How can a small helical binder cover exposed nonpolar side chains while also satisfying the backbone groups and charges around them? This site on the target, head decoration protein, poses that problem across strands, loops and a stretch of helix. Every structure and binding outcome described here is computed rather than measured.

Target sequence: MSKTYVEPVHAGEFLLSEGAGKISREVIELAPGDALVAGQVLGQLTASGQFTPYSPEAEDGSETAKCILFASVASSDVLRRGRAVVRLAEVSEALLTGLDPDGEKSLAAQFIIVR

Starting minibinder, 70 residues: SEEAEKARLIAILLRYTDLFAAMNQPDGAPELKRLIAGLSLSDLKREVEMMGGIVAREMERNARKKAAAQ

Predicted starting complex, target first:
């Protein structure tokens, strides 16, 4: 019986470059919610400090793009921990989820450059 | 010496950080500066090339935006 190898979904496939050491990535707290994919653009809820999908029409803090989810996370009814690219990186626009021009500007303020 | 070379590279990176922050708002600059100070020599060398490229591209992008707006 031959094995079928499914190439794993690689965390950070959207990364074109990142800073040295651990300068670009951090562990973050994700708000409860639906499953999220690697490359999801995230904003930070002012009330809790938890991250949630970037939502440009919101008024809760998530309307400002802050970082990008490094690896997918499952849906959850409670807060989740995830890894995120939070500064100093070049990233592929085509592999990001939820980006818009205002989000690109906000990510640049964290030294995250969309290509 | 290794210590002198690290100090030189850190100074270059701090200037790159300031240049980029002046172009794009300074939200992330303080934390980035703190992290730069902790890098090894080999990491500092790679970081100088990476940040130099980012700053150069951002300066070029801003120049094109200014030209297109005239």
């Amino acid at each position: 019986m031959s094995k079928t190898y499914v190439e794993p979904v690689h965390a950070g496939e959207f990364l074109l470059s990142e800073g040295a050491g651990k300068i670009s990535r951090e562990v973050i707290e994700l708000a409860p919610g639906d499953a999220l994919v690697a490359g999801q653009v995230l904003g930070q809820l002012t009330a809790s400090g938890q991250f949630t999908p970037y939502s440009p029409e919101a008024e809760d803090g998530s309307e400002t793009a802050k970082c990008i989810l490094f690896a997918s996370v499952a849906s959850s009814d409670v807060l989740r921990r995830g890894r995120a690219v939070v500064r100093l990186a070049e990233v592929s626009e085509a592999l990001l989820t939820g980006l818009d021009p205002d989000g690109e500007k906000s990510l640049a303020a964290q030294f995250i450059i969309v290509r | 010496s290794e210590e002198a070379e690290k100090a030189r590279l850190i100074a270059i990176l701090l200037r790159y950080t300031d240049l980029f922050a002046a172009m794009n708002q300074p939200d992330g600059a303080p934390e980035l500066k703190r992290l730069i100070a902790g890098l090894s020599l080999s990491d500092l060398k790679r970081e100088v090339e990476m940040m130099g490229g980012i700053v150069a591209r951002e300066m070029e992008r801003n120049a094109r935006k200014k030209a297109a707006a005239q």

Each candidate is made from, and ranked against, the best design so far, called the parent sequence. Residues belong to the binder unless marked as the target's.

## Candidate 1: G28K

Problem: What is your verdict on G28K: a help, a hindrance, or neither for predicted binding?

Solution: A hindrance, by prediction. Loop residue G28 makes a backbone-to-backbone hydrogen bond with target A109, whereas lysine finds no steady partner. A29 also leaves target F111, and a new salt bridge from E31 to target R87 apparently fails to compensate.

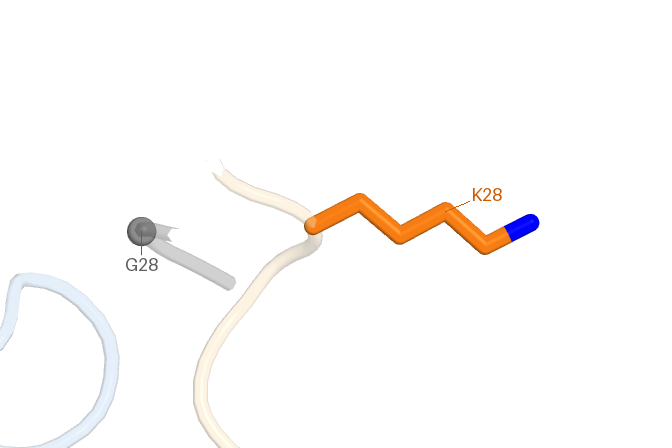
G28K, with the old binder overlaid on the new pose, the old side chain gray and the new orange; target residues, blue elsewhere, are too distant to appear. In every panel, a dashed line is a polar contact in that particular model; the text goes by what most predictions agree on, which may be fewer bonds.

## Candidate 2: F20Y+A29V+L35F

Problem: Is it true, as my colleague thinks, that F20Y+A29V+L35F is predicted to bind more poorly than the parent sequence?

Solution: Yes, predicted binding is weaker. Originally F20 touches target A108, F111 and I113, A29 meets target F111, and L35 rests on target I23 and R87. The variant cannot be placed reliably. Larger side chains may crowd this surface, but no single mutation can be blamed.

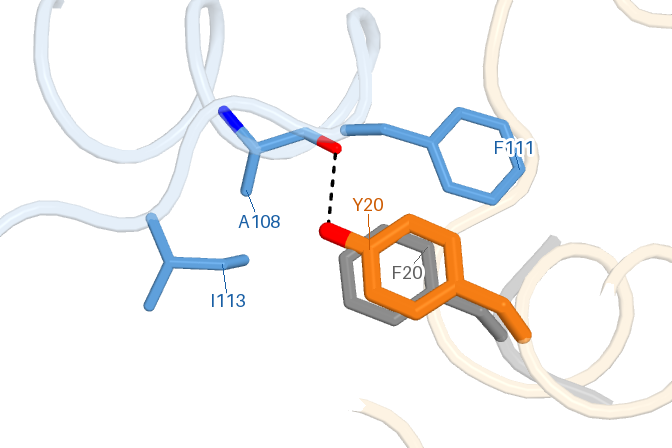
F20Y with target A108, F111 and I113.

## Candidate 3: G28L

Problem: Is G28L modelled as a better binder, a worse one, or equivalent?

Solution: A worse binder in the model. Leucine only grazes target A109 and Q110. As with lysine, the backbone bond to target A109 goes and A29 leaves target F111, although I54 now reaches that ring. Glycine may suit the loop as it stands.

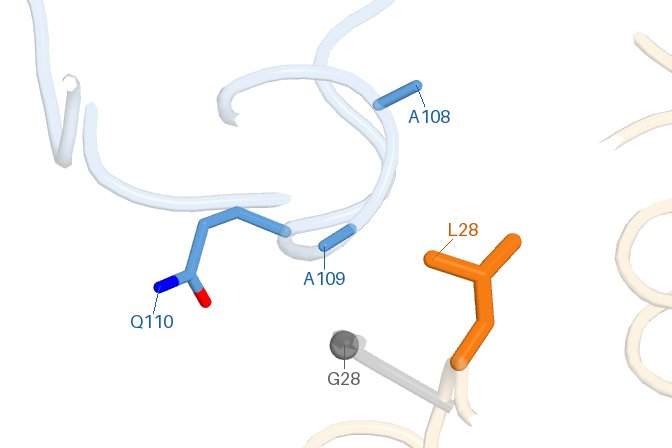
G28L with target A108, A109 and Q110, the old binder overlaid on the new pose.

## Candidate 4: R46Y

Problem: Does R46Y make the computed association less stable?

Solution: No, it is computed to be more stable, and R46Y is carried forward. In helix 3, arginine simply leans on target A20. Tyrosine covers target G19 as well and hydrogen-bonds to the backbone of target E18, probably anchoring the helix where the target's strand becomes a loop.

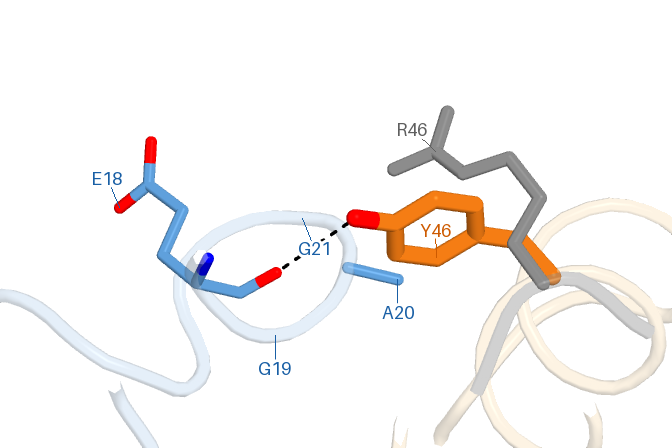
R46Y with target E18, G19, A20 and G21.

## Candidate 5: I54W

Problem: I'm tempted to drop I54W. Would I miss a better predicted binder?

Solution: No, drop it; predicted binding declines. I54 in helix 3 touches target E90. Tryptophan spreads over target S17, E18 and L88 through E90, hydrogen-bonding to target S17 and E90. However, Y46 loses target E18 and G19, and M50 loses target S17, suggesting that the bulky ring displaces useful neighbours.

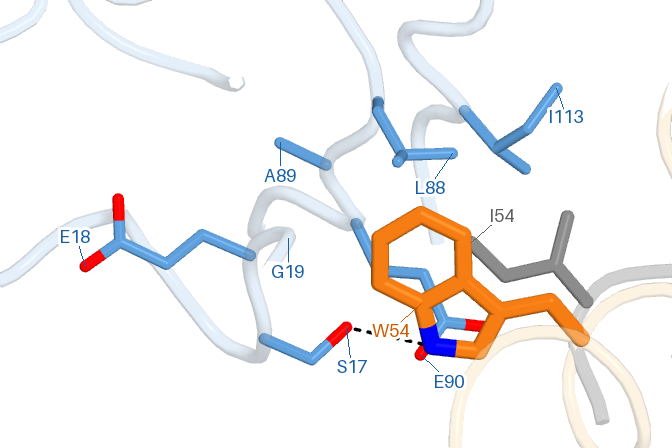
I54W with target S17, E18, L88 and E90.

## Candidate 6: I54M

Problem: If we introduce I54M, should we expect the binder to improve?

Solution: Yes, a large improvement is expected, and I54M joins the parent sequence. Methionine retains target E90, adds target L88 and F111, and hydrogen-bonds through its backbone to target R115. Its flexible, unbranched side chain plausibly reaches nonpolar surface without tryptophan's crowding.

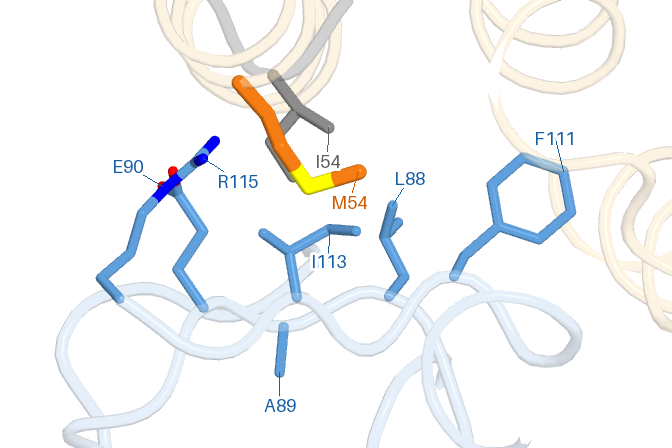
I54M with target L88, E90, F111 and R115.

## Candidate 7: D43E

Problem: Is D43E a help, a hindrance, or neither for modelled binding?

Solution: Neither, really, according to the model, so D43 stays. Both acids at this helix 3 position lie against target A20, and the extra methylene finds no new partner here.

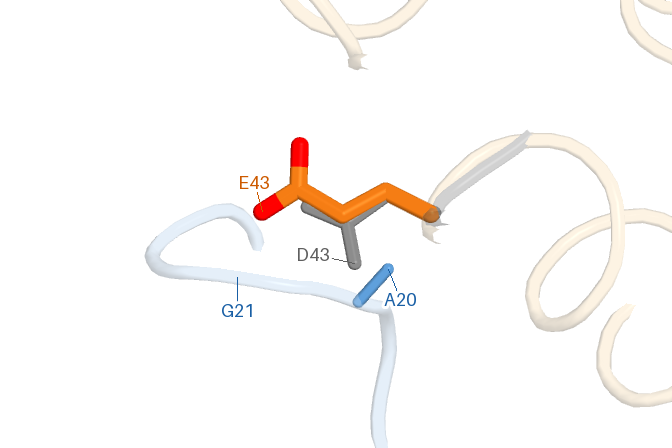
D43E with target A20 and G21.

## Candidate 8: P26S

Problem: My colleague expects P26S to bind more poorly than the parent sequence. Do you agree?

Solution: No, predicted binding is comparable, and P26 stays. Serine preserves the loop's contacts with target A109 and F111 and adds a hydrogen bond to the backbone of target A108. That gain may be offset by losing proline's rigidity.

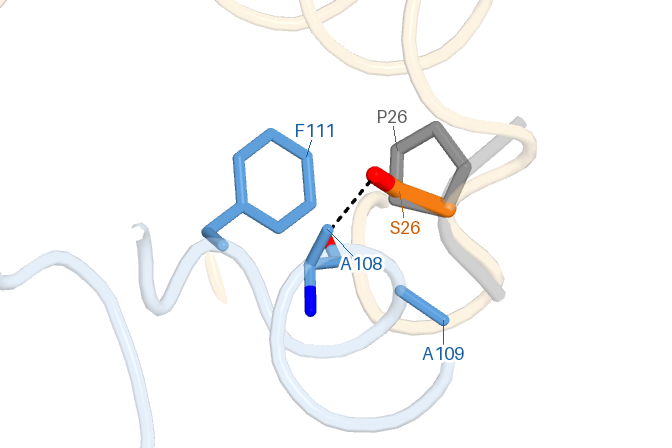
P26S with target A108, A109 and F111.

## Candidate 9: Y46H

Problem: How does Y46H fare in prediction: better, worse, or equivalent?

Solution: It is a worse predicted binder. Histidine still touches target A20 but loses target G19 and the bond to the backbone of target E18. The smaller ring probably cannot match the reach of tyrosine's hydroxyl.

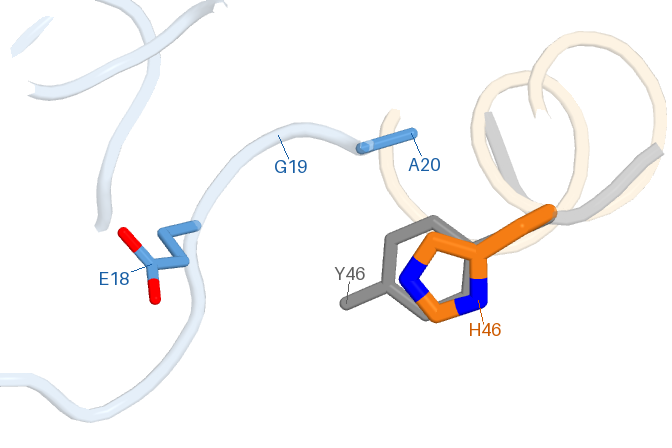
Y46H with target E18, G19 and A20.

## Candidate 10: E47R

Problem: Does E47R make the modelled association less stable?

Solution: Yes, far less stable in the model. E47 in helix 3 fits against target G19 and A20 and hydrogen-bonds to the latter's backbone. With arginine, no dependable pose emerges. A longer, positive hydrogen-bond donor presumably cannot stand in for an acceptor here.

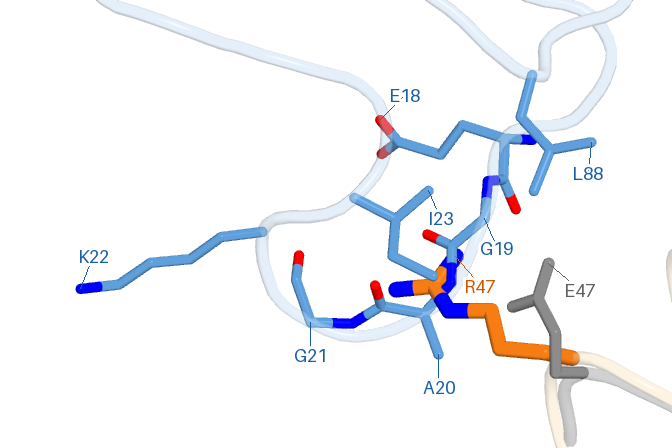
E47R overlaid on the parent's pose, with target E18 through I23 and L88.

## Candidate 11: P26L

Problem: Would dropping P26L from the panel mean missing a better predicted binder?

Solution: No, it is predicted to bind about the same and is set aside. Leucine adds target A108 to proline's contacts, and M54 gains target I113. Meanwhile N24 leaves target A108, and D27 and G28 lose their backbone bonds to target A109. Extra packing may balance those losses.

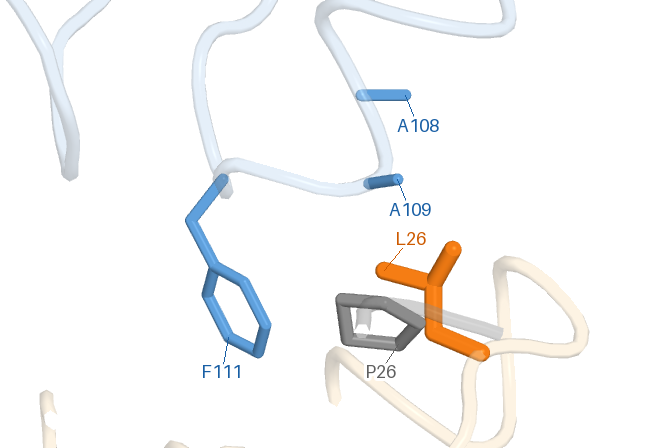
P26L with target A108, A109 and F111.

## Candidate 12: P26S+G28K+D43E

Problem: Should we expect improvement from introducing P26S+G28K+D43E?

Solution: Yes, improvement is expected, and all three are carried forward. S26 hydrogen-bonds to the backbone of target A109 as positions 27 and 28 release it. K28 and A21 replace T17 and A29 against target F111. Position 43 trades target A20 for a salt bridge with target K22, while E31 pairs with target R87. None of these mutations helps alone in the earlier candidates, so context seems to matter; perhaps serine replaces the bond that lysine gives up.

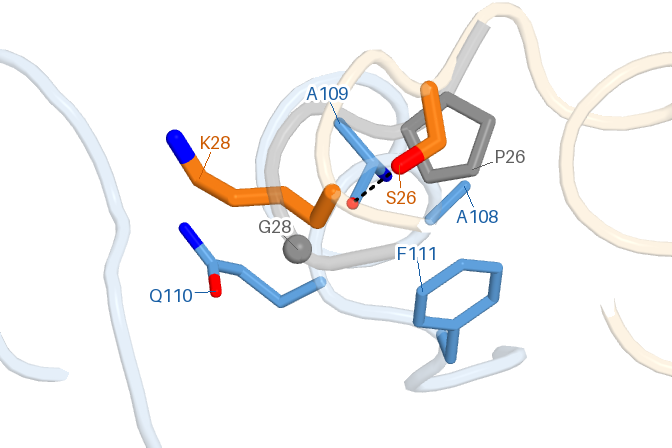
P26S+G28K with target A108, A109, Q110 and F111.

## Candidate 13: E47Y

Problem: Could you judge E47Y for predicted binding: help, hindrance, or neither?

Solution: A severe predicted hindrance. Tyrosine lies against target I23 and L88, giving up target G19 and the bond to the backbone of target A20. Nonpolar contact seems a poor substitute for glutamate's hold on this loop.

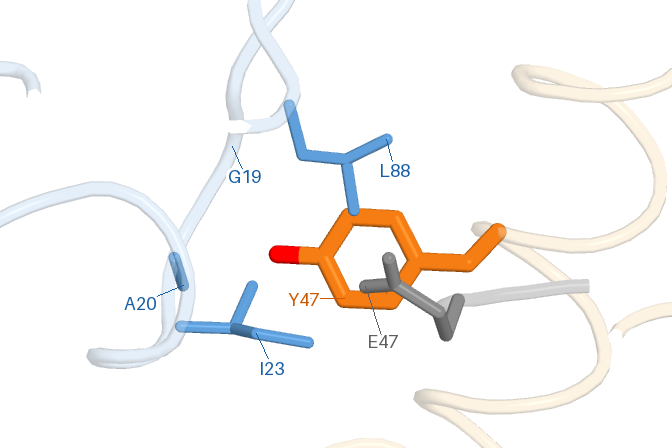
E47Y with target G19, A20, I23 and L88.

## Candidate 14: K28Q+E31Y+R61K

Problem: Does K28Q+E31Y+R61K weaken computed binding, as my colleague suspects?

Solution: No, computed binding is comparable, and the parent sequence stands. Q28 keeps target F111 and adds target Q110. In helix 2, Y31 replaces a salt bridge with packing against target R87. In helix 3, K61 loses arginine's bond to the backbone of target V114 and only brushes target E104, but escapes the like charge of target R115. These exchanges may cancel.

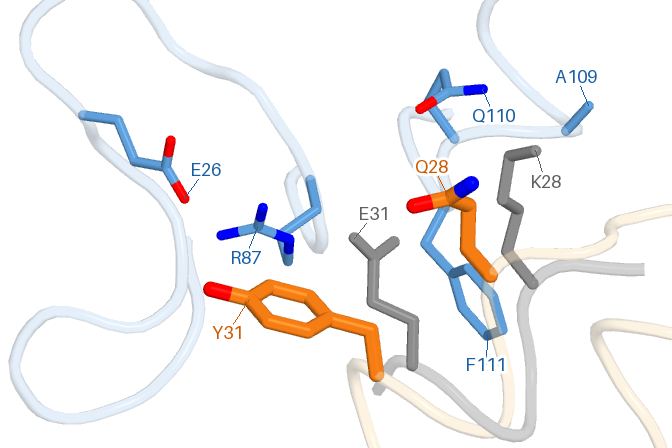
K28Q+E31Y with target E26, R87, Q110 and F111.

## Candidate 15: M54N

Problem: Does M54N give a better, worse, or equivalent predicted binder?

Solution: A far worse one, by prediction. In this parent sequence, methionine spans target S17, E18, L88 and E90, whereas asparagine reaches only target I113. F20 also loses target L88, and A21 and S26 lose target F111. The amide is probably too short and polar for this space.

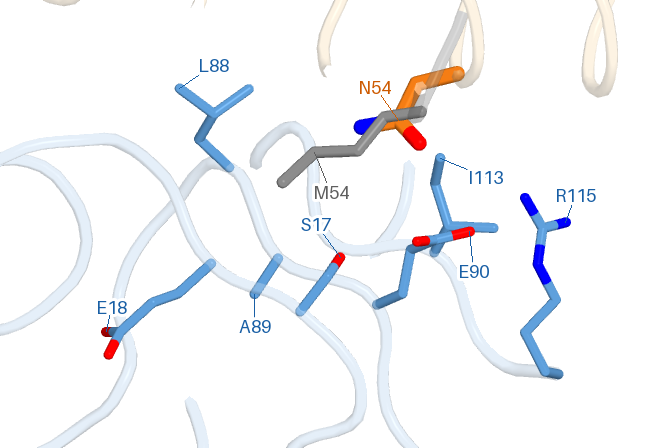
M54N with target S17, E18, L88, E90 and I113.

## Candidate 16: F20L+P30E+E47D

Problem: Does F20L+P30E+E47D destabilize the predicted association?

Solution: Yes, predicted stability falls sharply. In helix 1, L20 keeps target F111 but exchanges target L88 and I113 for target Q110. Position 30 has no steady contact either way. D47 retains the bond to the backbone of target A20, yet the binder shifts and S26 loses its bond to target A109. The shorter acid may pull the binder out of place, though its effect is not isolated.

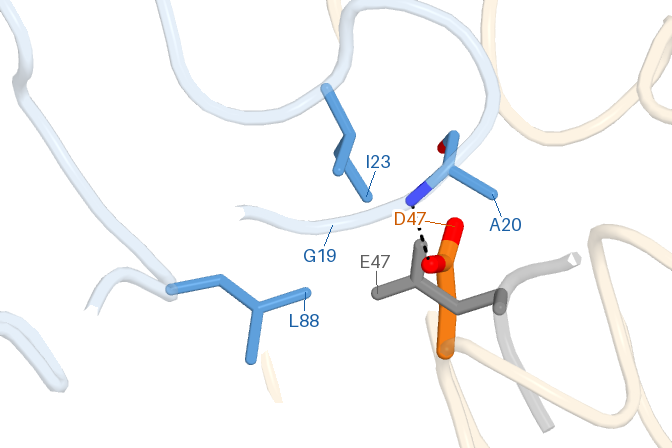
E47D with target G19, A20, I23 and L88.

## Candidate 17: L14N+F20L+E43W

Problem: If I drop L14N+F20L+E43W, would I miss a better predicted binder?

Solution: Yes, keep it; it is predicted to bind better and becomes the parent sequence. W43 trades the salt bridge with target K22 for contact with target A20 and G21, whose small size may let a flat ring lie close. L20 retains only target F111, and position 14 makes no steady contact before or after. No mutation earns individual credit, but F20L appears tolerable in this company.

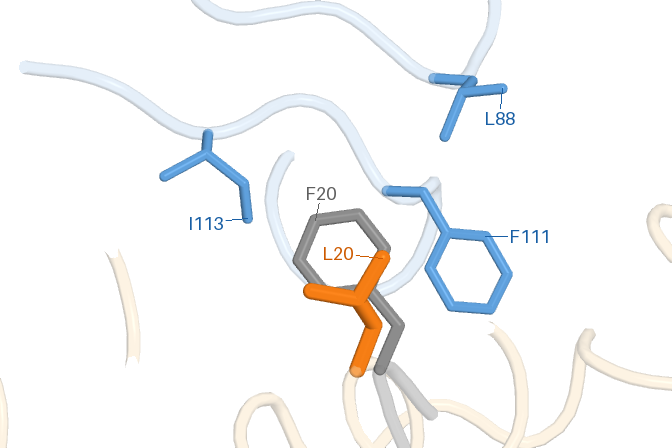
F20L with target L88, F111 and I113.

## Candidate 18: E31K+Y46F+R57E

Problem: If we introduce E31K+Y46F+R57E, should we expect improvement?

Solution: No, expect a decline. K31 turns a salt bridge with target R87 into a meeting of like charges. F46 lacks the hydroxyl that bonds to the backbone of target E18. E57 gains a salt bridge with target R115 but now faces target E90, arginine's former partner, as a like charge. Any of these could contribute.

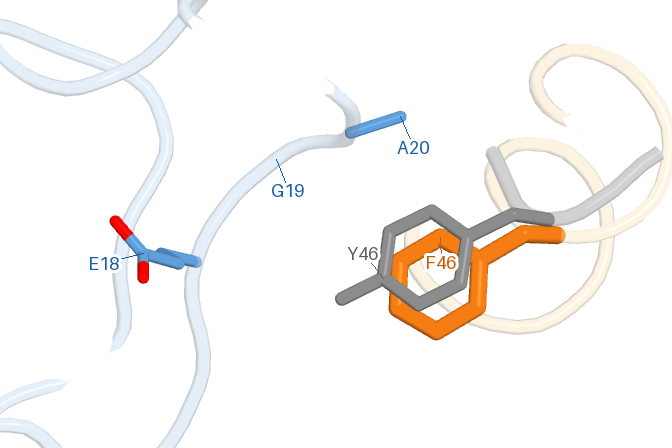
Y46F with target E18, G19 and A20.

## What does this target want from a binder?

Candidate 17 is the best overall, with predicted binding far better than the start. Relative to that start, it carries L14N+F20L+P26S+G28K+D43W+R46Y+I54M.

Final sequence: SEEAEKARLIAILNRYTDLLAAMNQSDKAPELKRLIAGLSLSWLKYEVEMMGGMVAREMERNARKKAAAQ

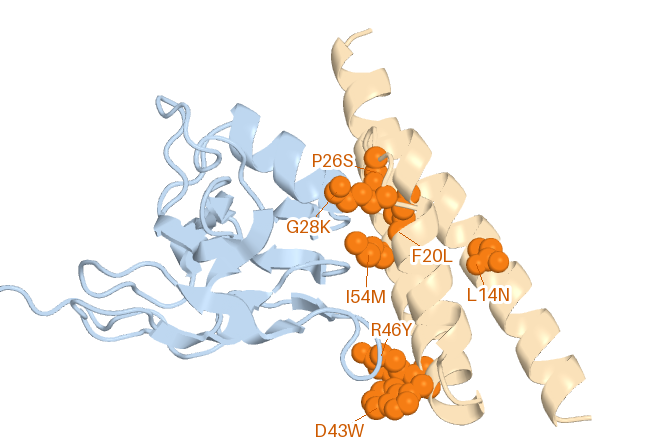
The whole final complex, with the target pale blue, the binder pale orange and side chains that differ from the start as orange spheres.

The predictions most clearly favor three residues on helix 3. Tyrosine at 46 and glutamate at 47 hydrogen-bond to the backbone of target E18 and A20, respectively. Flexible, nonpolar methionine at 54 lies against target L88, E90 and I113, with M50 and M51 also covering target L88.

Elsewhere, the favored design places nonpolar L20, A21 and L32 around target F111, and L35 and L39 on target I23. E31 pairs with target R87, R57 with target E90, and E58 with target R115. S26, K28 and W43 are favored only as parts of combinations, so their individual value is less certain.

The predictions argue against arginine or tyrosine at 47, histidine at 46, tryptophan or asparagine at 54, and lysine or leucine at 28 without accompanying changes. Overall, they favor adding nonpolar contact while preserving the hydrogen bonds to the backbone of target E18 and A20.